The target is a cyclase from a Verrucomicrobiota bacterium.

Target sequence: MTHLAAALKQRQKGDQSIMYILIRHKVTDFAKWKSVYHEHLPARQKAGLKEVHLLRNTENPNEVILLFSVEDLDKAQAFAASDDLRQAMQRAGVSDKPDVYFLE

Starting nanobody sequence: EVQLVESGGGLVQPGGSLRLSCAASGFNMWGGGLAWYRQAPGKGRELVAGITVFDRTNYADSVKGRFTISRDNAKNTLYLQMNSLRPEDTAVYYCAATPKFNSLEEEDFQYWGQGTLVTVSS

Backbone model:
Amino acid sequence: MTHLAAALKQRQKGDQSIMYILIRHKVTDFAKWKSVYHEHLPARQKAGLKEVHLLRNTENPNEVILLFSVEDLDKAQAFAASDDLRQAMQRAGVSDKPDVYFLE
Amino acid sequence: EVQLVESGGGLVQPGGSLRLSCAASGFNMWGGGLAWYRQAPGKGRELVAGITVFDRTNYADSVKGRFTISRDNAKNTLYLQMNSLRPEDTAVYYCAATPKFNSLEEEDFQYWGQGTLVTVSS
């Protein structure tokens, strides 16, 4: 907890040391979600986000965990806040509040 | 183009409640930081409540325990529930958004609504 808090404060100061973003969310239908996810690849590439892992919870296969590497934090932030991503998540059937973690 | 539109302001008696809404278009409320600011006549603009991408909330000391910030991602809407209102809460309330993941500093908020007036008076 103390170590994590220090890392988060460092990011609050605009430090460019974020190397990864981990996202966990549930989807209504994995196959539908995966299709939209594949279709949306150009937007992620433009944002400098590269898939490191795409994982599914073995006990709940509609819970998806994504690990991305971050090439450019400003582009990743603009993408995360974009209406394009919001619409893609709606279209893909993302069904709960995503958990988001910034990692080094 | 990002637009933030506030609603829900009005005249209310001390001790009353109001719920402010901020509808967003062109901005993904899950992917950015959000805040309510207020400006009373003759005063500077001050942070009332903020919520980060991590769902961590921050409140001005003067509103803690009375105000609650929340968001509805399906509706792309930010809320401020204001309870136990006092005359000193009278102000224009502004919705603000930042693409920064973990900042609630005023200079990082790029998008601002036009405001909604809250008047707390007998």

The structures and outcomes described here are a structural model's predictions, plausible but never checked by measurement.

The first trial changes the binder's phenylalanine 101 to aspartate, in CDR3 (numbering is sequential along each chain). The starting design has no reliable pose, so no contacts can be assigned. Computed binding goes down. The variant cannot be placed reliably either, leaving the cause unclear.

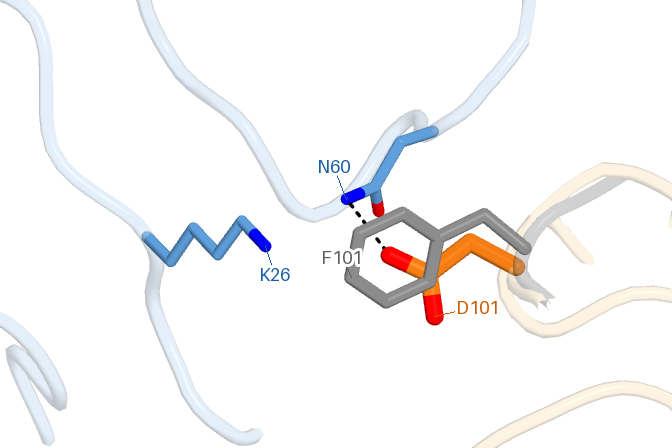
Phenylalanine 101 to aspartate near target Lys26 and Asn60, with the old binder overlaid on the new pose (old side chain gray, new orange, target residues blue). Here and below, any dashes link polar atoms that lie close in one sampled model; only those that persist from model to model count as bonds in the text.

The second trial changes phenylalanine 54 to leucine in CDR2, again with no known contacts. The calculation disfavors it, though without a dependable pose there is no structural explanation. The starting design remains the parent sequence.

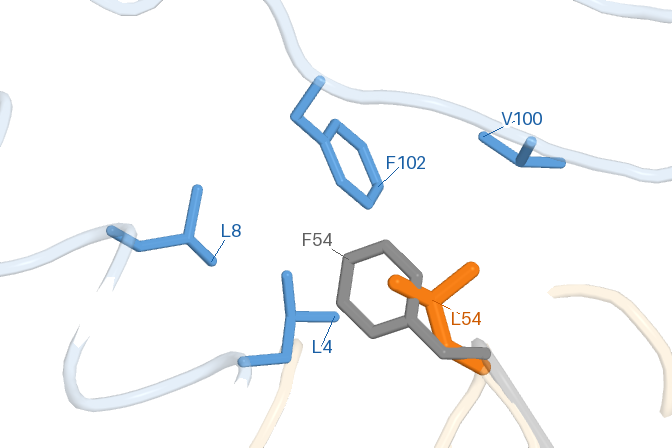
Phenylalanine 54 to leucine, with target Leu4, Leu8, Val100 and Phe102.

Next comes phenylalanine 101 to tryptophan, in the same unplaced parent. The variant is more likely to bind, by the model, and becomes the parent sequence. A defined pose appears, with Trp101 against target Ile21, Leu73, Ala76, Gln77, Ala80 and Phe102 and its backbone hydrogen-bonded to Gln77. The larger ring probably fills this mostly hydrophobic pocket well enough to anchor the binder.

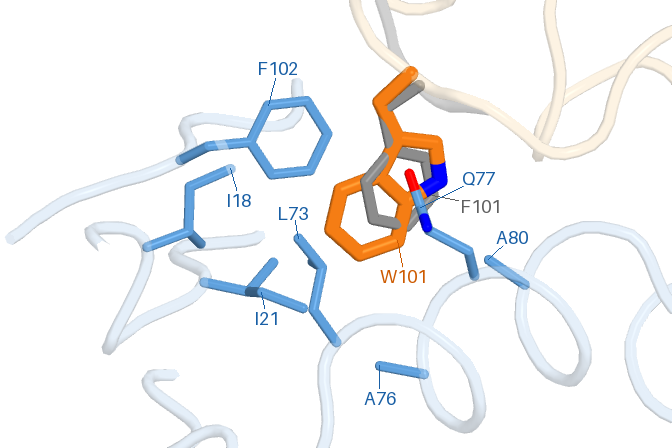
Phenylalanine 101 to tryptophan, with target Ile21, Leu73, Gln77 and Phe102.

Trial 4 changes phenylalanine 27 to arginine in CDR1, where the ring rests on target Ala81. Computed binding drops sharply, and the pose becomes uncertain. A flexible, charged side chain is probably a poor cover for alanine's methyl group.

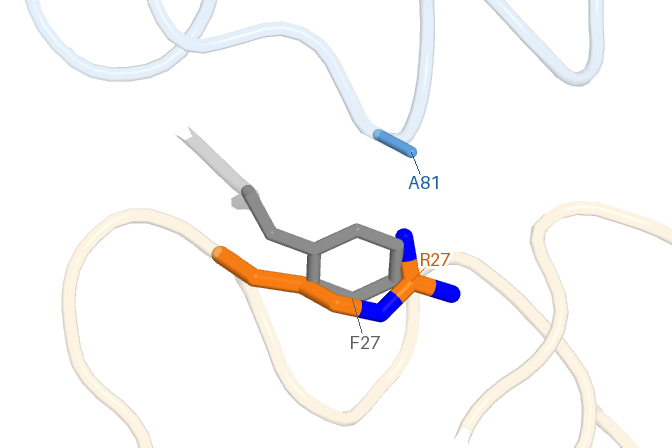
Phenylalanine 27 to arginine, beside target Ala81.

Lysine 100 to asparagine alters a CDR3 residue that only grazes target Asp74 and Gln77. The mutation is expected to reduce affinity, and no reliable pose remains. Even with so little contact, lysine's positive charge may be usefully attracted to Asp74.

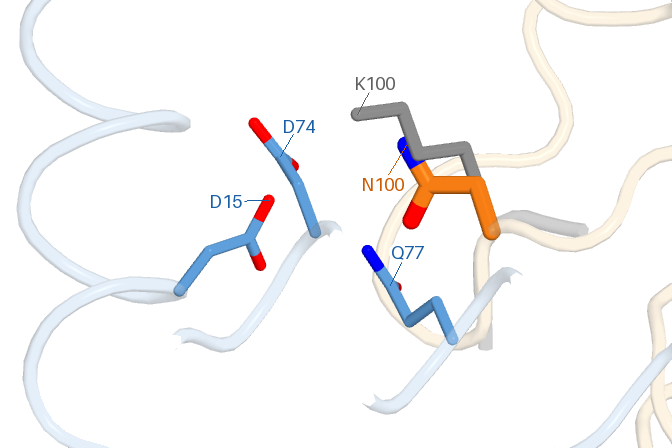
Lysine 100 to asparagine, overlaid on the parent's pose, with target Asp15, Asp74 and Gln77.

Trial 6 changes tryptophan 30 to methionine, replacing a CDR1 ring that lies against target Met89, Lys97 and Pro98. Computed binding falls, and the model cannot settle on a placement. Methionine is hydrophobic too, but may lack the flat face this surface needs.

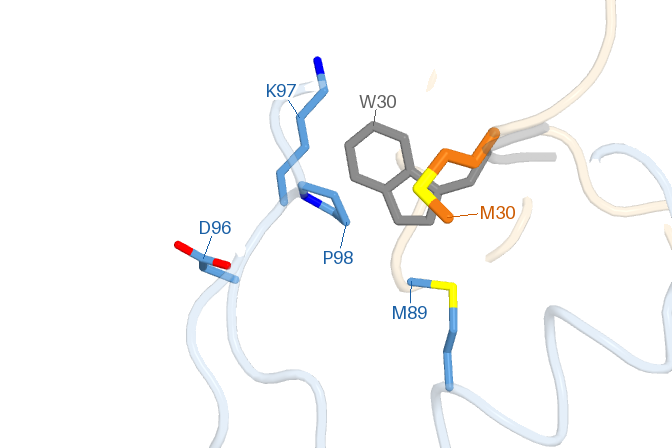
Tryptophan 30 to methionine, with target Met89, Lys97 and Pro98.

Tryptophan 101 to leucine changes the residue in the pocket between target Ile21, Leu73 and Phe102. It is strongly disfavored by the calculation and leaves no trustworthy pose. Hydrophobicity alone seems insufficient, as leucine probably cannot span the pocket.

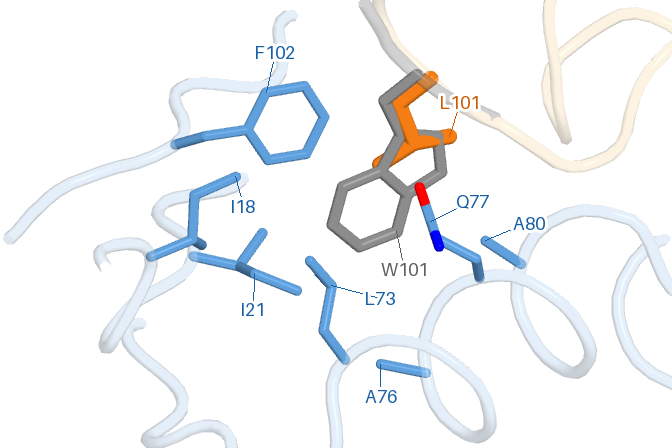
Tryptophan 101 to leucine, overlaid on the parent's pose, with target Ile21, Leu73 and Phe102.

Trial 8 combines phenylalanine 27 to tyrosine with asparagine 28 to arginine. Both original CDR1 residues touch target Ala81. The asparagine also contacts target Arg86 and makes hydrogen bonds, from its side chain to the Ala80 backbone and from its backbone to that of Ala81. The variant is much less likely to bind, by the model, and its pose is unresolved. Losing the side-chain hydrogen bond could explain this, but either mutation may contribute.

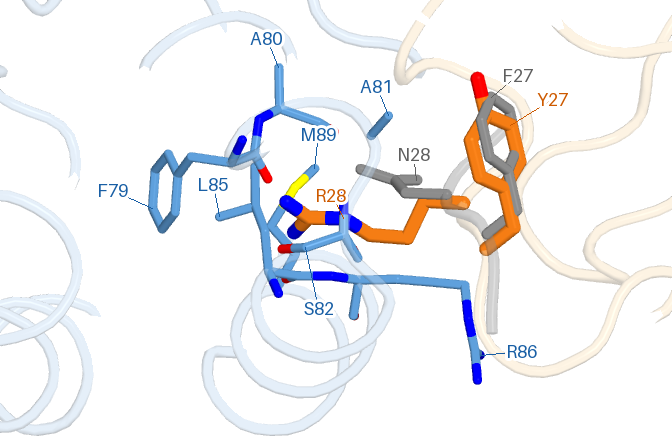
Phenylalanine 27 to tyrosine and asparagine 28 to arginine, overlaid on the parent's pose, with target Ala80, Ala81 and Arg86.

Asparagine 28 to isoleucine, made alone, replaces the amide bonded to target Ala80. Computed binding goes down steeply, with no credible pose. Isoleucine is similar in size but its side chain cannot hydrogen-bond, which suggests that the amide matters.

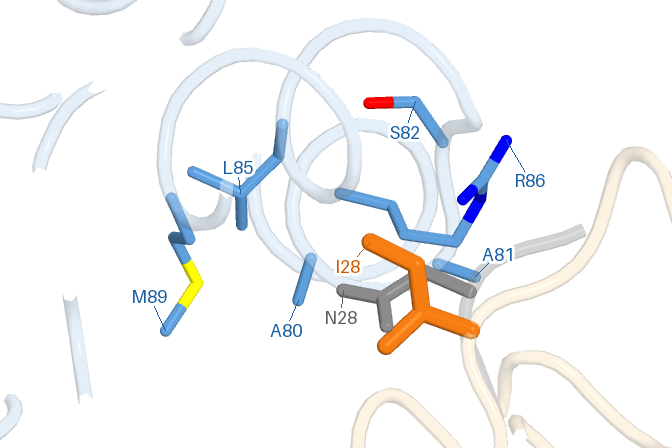
Asparagine 28 to isoleucine, with target Ala80, Ala81 and Arg86.

Trial 10 pairs phenylalanine 54 to isoleucine with aspartate 108 to serine. The phenylalanine touches target Phe102, while the aspartate, in CDR3, has no lasting target contact. Together they are expected to enhance affinity greatly, and both enter the parent sequence. Ile54 meets target Val100 as well as Phe102, and Ser108 finds no steady partner. Given leucine's earlier result, any benefit at position 54 may depend on isoleucine's particular branching or on Trp101 being present. Removing the charge at 108 could also help, so neither mutation can take sole credit.

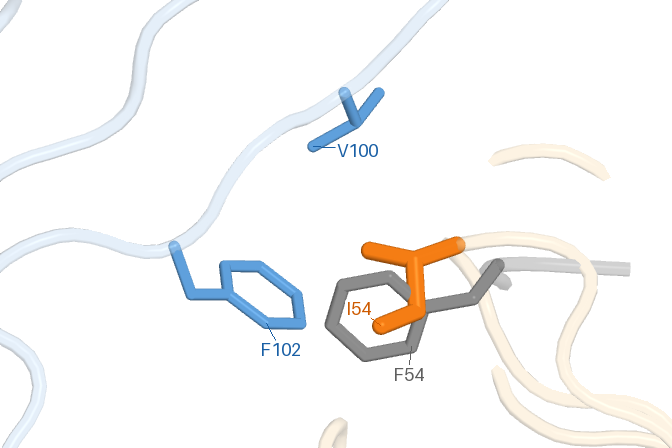
Phenylalanine 54 to isoleucine, with target Val100 and Phe102.

Trial 11 changes phenylalanine 27 to methionine and tryptophan 101 to glutamine. The first ring touches target Ala81, and the second fills the pocket, now also reaching target Ile18. The calculation heavily disfavors the pair and gives no reliable placement. A polar amide probably suits the pocket poorly, though the two effects cannot be separated.

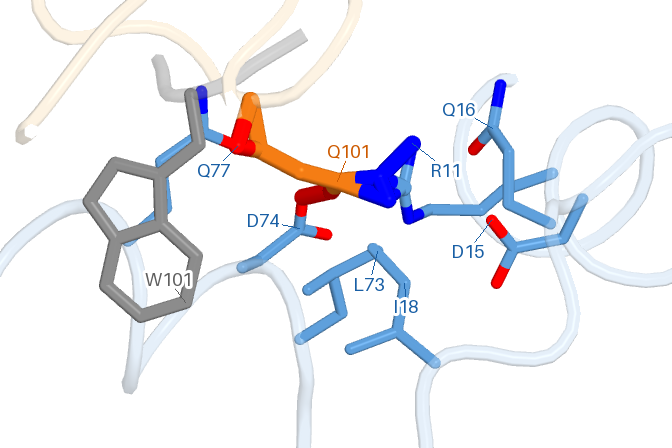
Tryptophan 101 to glutamine, with target Ile18, Leu73, Asp74 and Gln77.

Glycine 31 to phenylalanine adds a side chain where CDR1 only brushes target Gln77, Ala80 and Ala81. Computed binding goes up, and the mutation joins the parent sequence. Phe31 nestles against target Ile23, Ala80, Leu85, Met89 and Val100. Burying this hydrophobic patch apparently outweighs a lost contact between binder Asn76 and target Arg86.

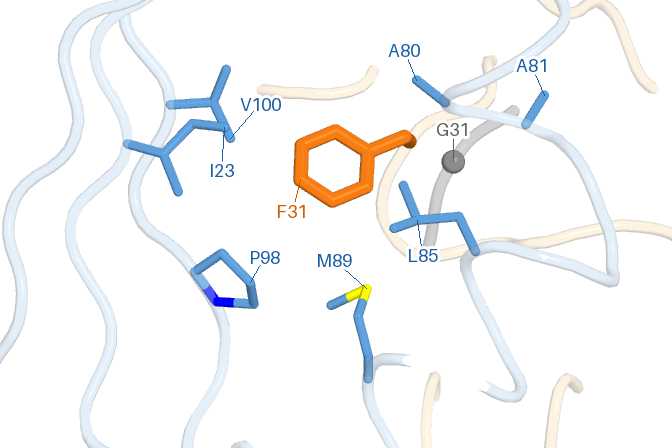
Glycine 31 to phenylalanine, with target Ile23, Ala80, Leu85, Met89 and Val100.

Trial 13 changes phenylalanine 31 to tryptophan in that patch, along with valine 53 to tyrosine, where CDR2 touches target Val100 and Phe102. A large reduction in affinity is expected. Tyr53 keeps valine's partners, but the pose shifts and Trp31 misses target Leu85 and Met89. Binder Ile54, Pro99 and Trp101 also lose target Phe102, Gln77 and Ile18, respectively. One or both new rings are probably too bulky.

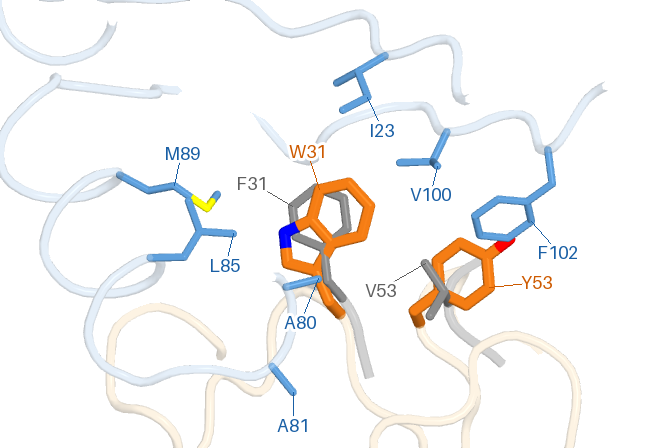
Phenylalanine 31 to tryptophan and valine 53 to tyrosine, with target Ile23, Met89, Val100 and Phe102.

Methionine 29 to isoleucine, at a CDR1 position with no steady target contact, comes together with tryptophan 101 to phenylalanine in the pocket. Computed binding falls a long way. Ile29 gains no steady contact, and binder Asn76 again touches target Arg86. The smaller ring at 101 keeps most partners but loses target Ala76. Looser filling is a plausible cause, although position 29 might affect the loop's shape.

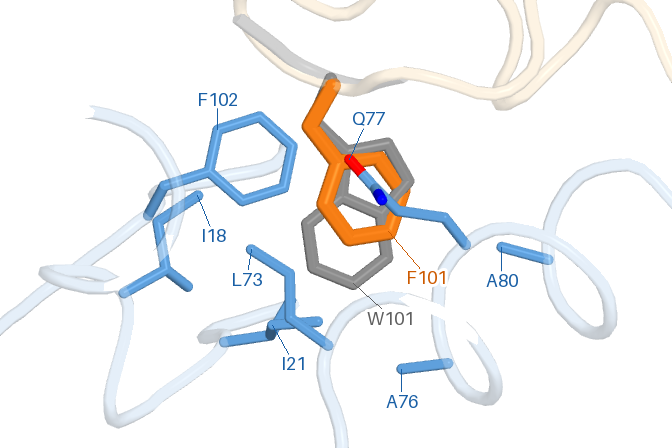
Tryptophan 101 to phenylalanine, with target Ile21, Leu73, Ala76 and Phe102.

Trial 15 changes asparagine 28 to methionine, at the hydrogen bonds to target Ala80 and Ala81. By the model, binding becomes far less likely, and the pose is uncertain. Since a flexible nonpolar chain fares poorly just as a branched one does, the missing amide is the likely cause.

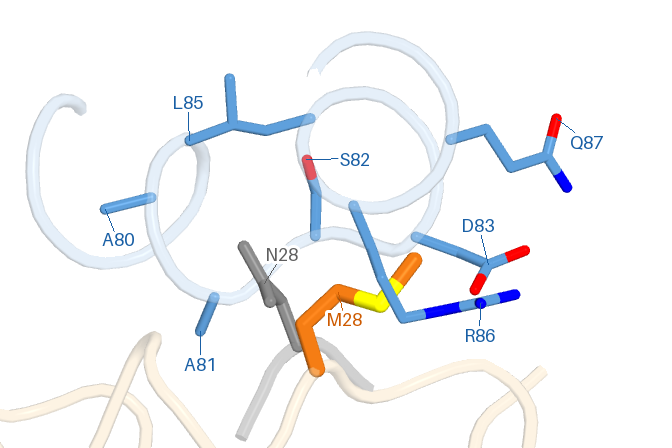
Asparagine 28 to methionine, overlaid on the parent's pose, with target Ala80, Ala81 and Arg86.

Phenylalanine 27 to arginine returns in the current parent sequence, where the ring still covers target Ala81. It is again strongly disfavored by the calculation, with no dependable pose. The gains elsewhere seem unable to offset this swap of a ring for a charge.

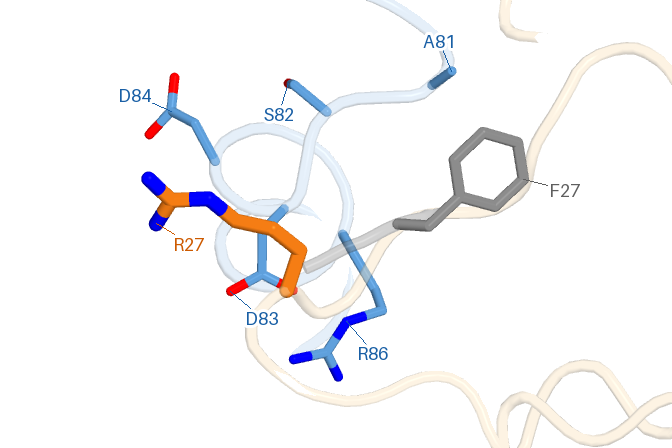
Phenylalanine 27 to arginine, overlaid on the parent's pose, with target Ala81, Asp83 and Arg86.

Trial 17 changes tryptophan 101 to asparagine, in the pocket lined by target Ile18, Ile21, Leu73 and Phe102. Computed binding goes down sharply. Asn101 hydrogen-bonds to target Gln77 and touches Phe102, but leaves the other pocket residues uncontacted. Binder Phe31 also loses target Ile23, and binder Ile54 loses target Phe102, suggesting that the tryptophan helps seat the other loops.

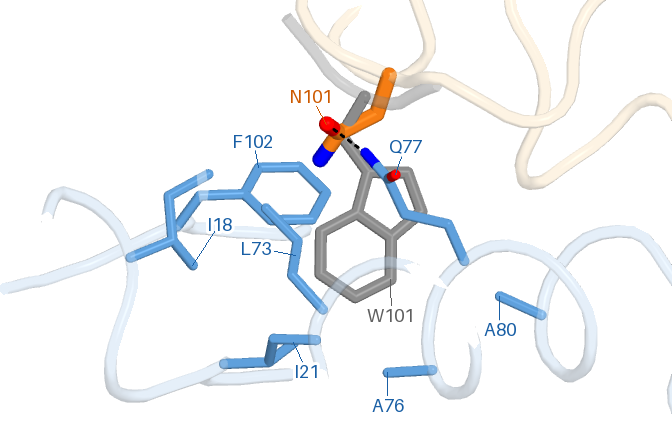
Tryptophan 101 to asparagine, with target Ile21, Leu73, Gln77 and Phe102.

Tryptophan 30 to tyrosine replaces the ring now resting on target Met89 and Pro98. Computed binding is essentially unchanged, and the parent sequence keeps tryptophan. Tyrosine touches the same residues. Set beside the methionine result, this suggests that an aromatic face matters more here than its exact size.

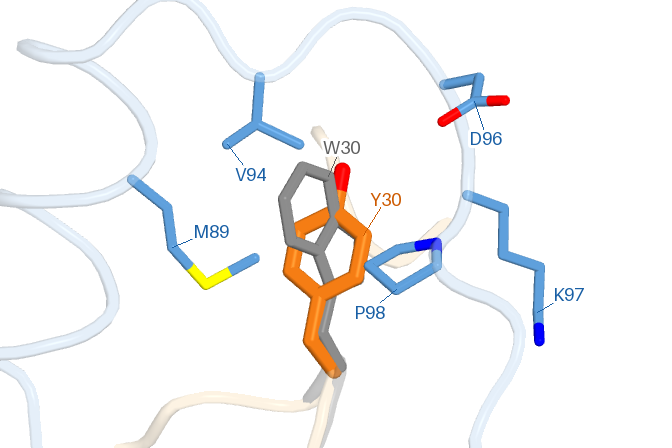
Tryptophan 30 to tyrosine, with target Met89, Lys97 and Pro98.

Trial 19 combines asparagine 28 to glycine with proline 99 to leucine. The asparagine bonds to target Ala80 and Ala81, and the CDR3 proline leans on target Gln77. The pair is expected to reduce affinity greatly, and the model finds no convincing pose. Losing the amide fits the earlier trials, but both mutations could also loosen their loops.

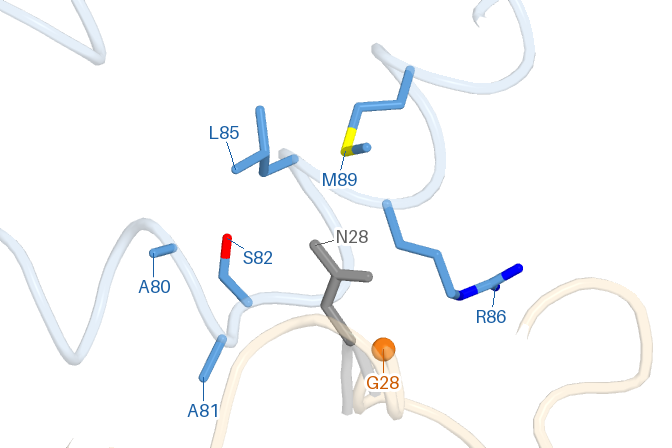
Asparagine 28 to glycine, overlaid on the parent's pose, with target Ala80, Ala81 and Arg86.

The best design overall comes from trial 12 and carries glycine 31 to phenylalanine, phenylalanine 54 to isoleucine, phenylalanine 101 to tryptophan and aspartate 108 to serine. Its interface is confidently predicted, and by the model it is far more likely to bind than the starting design.

Final sequence: EVQLVESGGGLVQPGGSLRLSCAASGFNMWFGGLAWYRQAPGKGRELVAGITVIDRTNYADSVKGRFTISRDNAKNTLYLQMNSLRPEDTAVYYCAATPKWNSLEEESFQYWGQGTLVTVSS

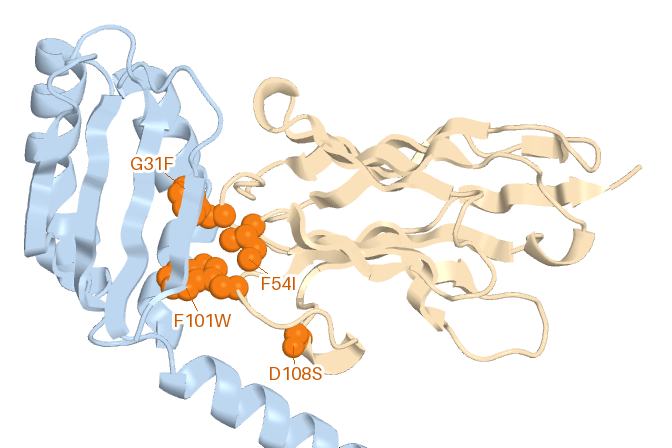
The final complex, with the target pale blue, the binder pale orange and side chains that differ from the start as orange spheres.

The predictions favor a binder that covers this target's hydrophobic surface with rings of fitting size. That means tryptophan at 101 for the pocket around target Ile21, Leu73 and Phe102, and phenylalanine at 31 for the patch around target Ile23 and Leu85. It also means phenylalanine at 27 over target Ala81, and tryptophan or tyrosine at 30 against target Met89 and Pro98. Compact, branched Val53 and Ile54 cover target Val100 and Phe102, though their individual contributions are not isolated.

Among polar binder residues, the predictions favor Asn28, which hydrogen-bonds to the target backbone, and Lys100, which forms a salt bridge with target Asp74 in the final design. Binder Asp55 pairs with target Lys97 and binder Pro99 rests on target Gln77, but neither is tested alone. The calculations argue against smaller or polar residues at 101, arginine at 27, methionine at 30, replacing Asn28, and enlarging positions 31 and 53 together.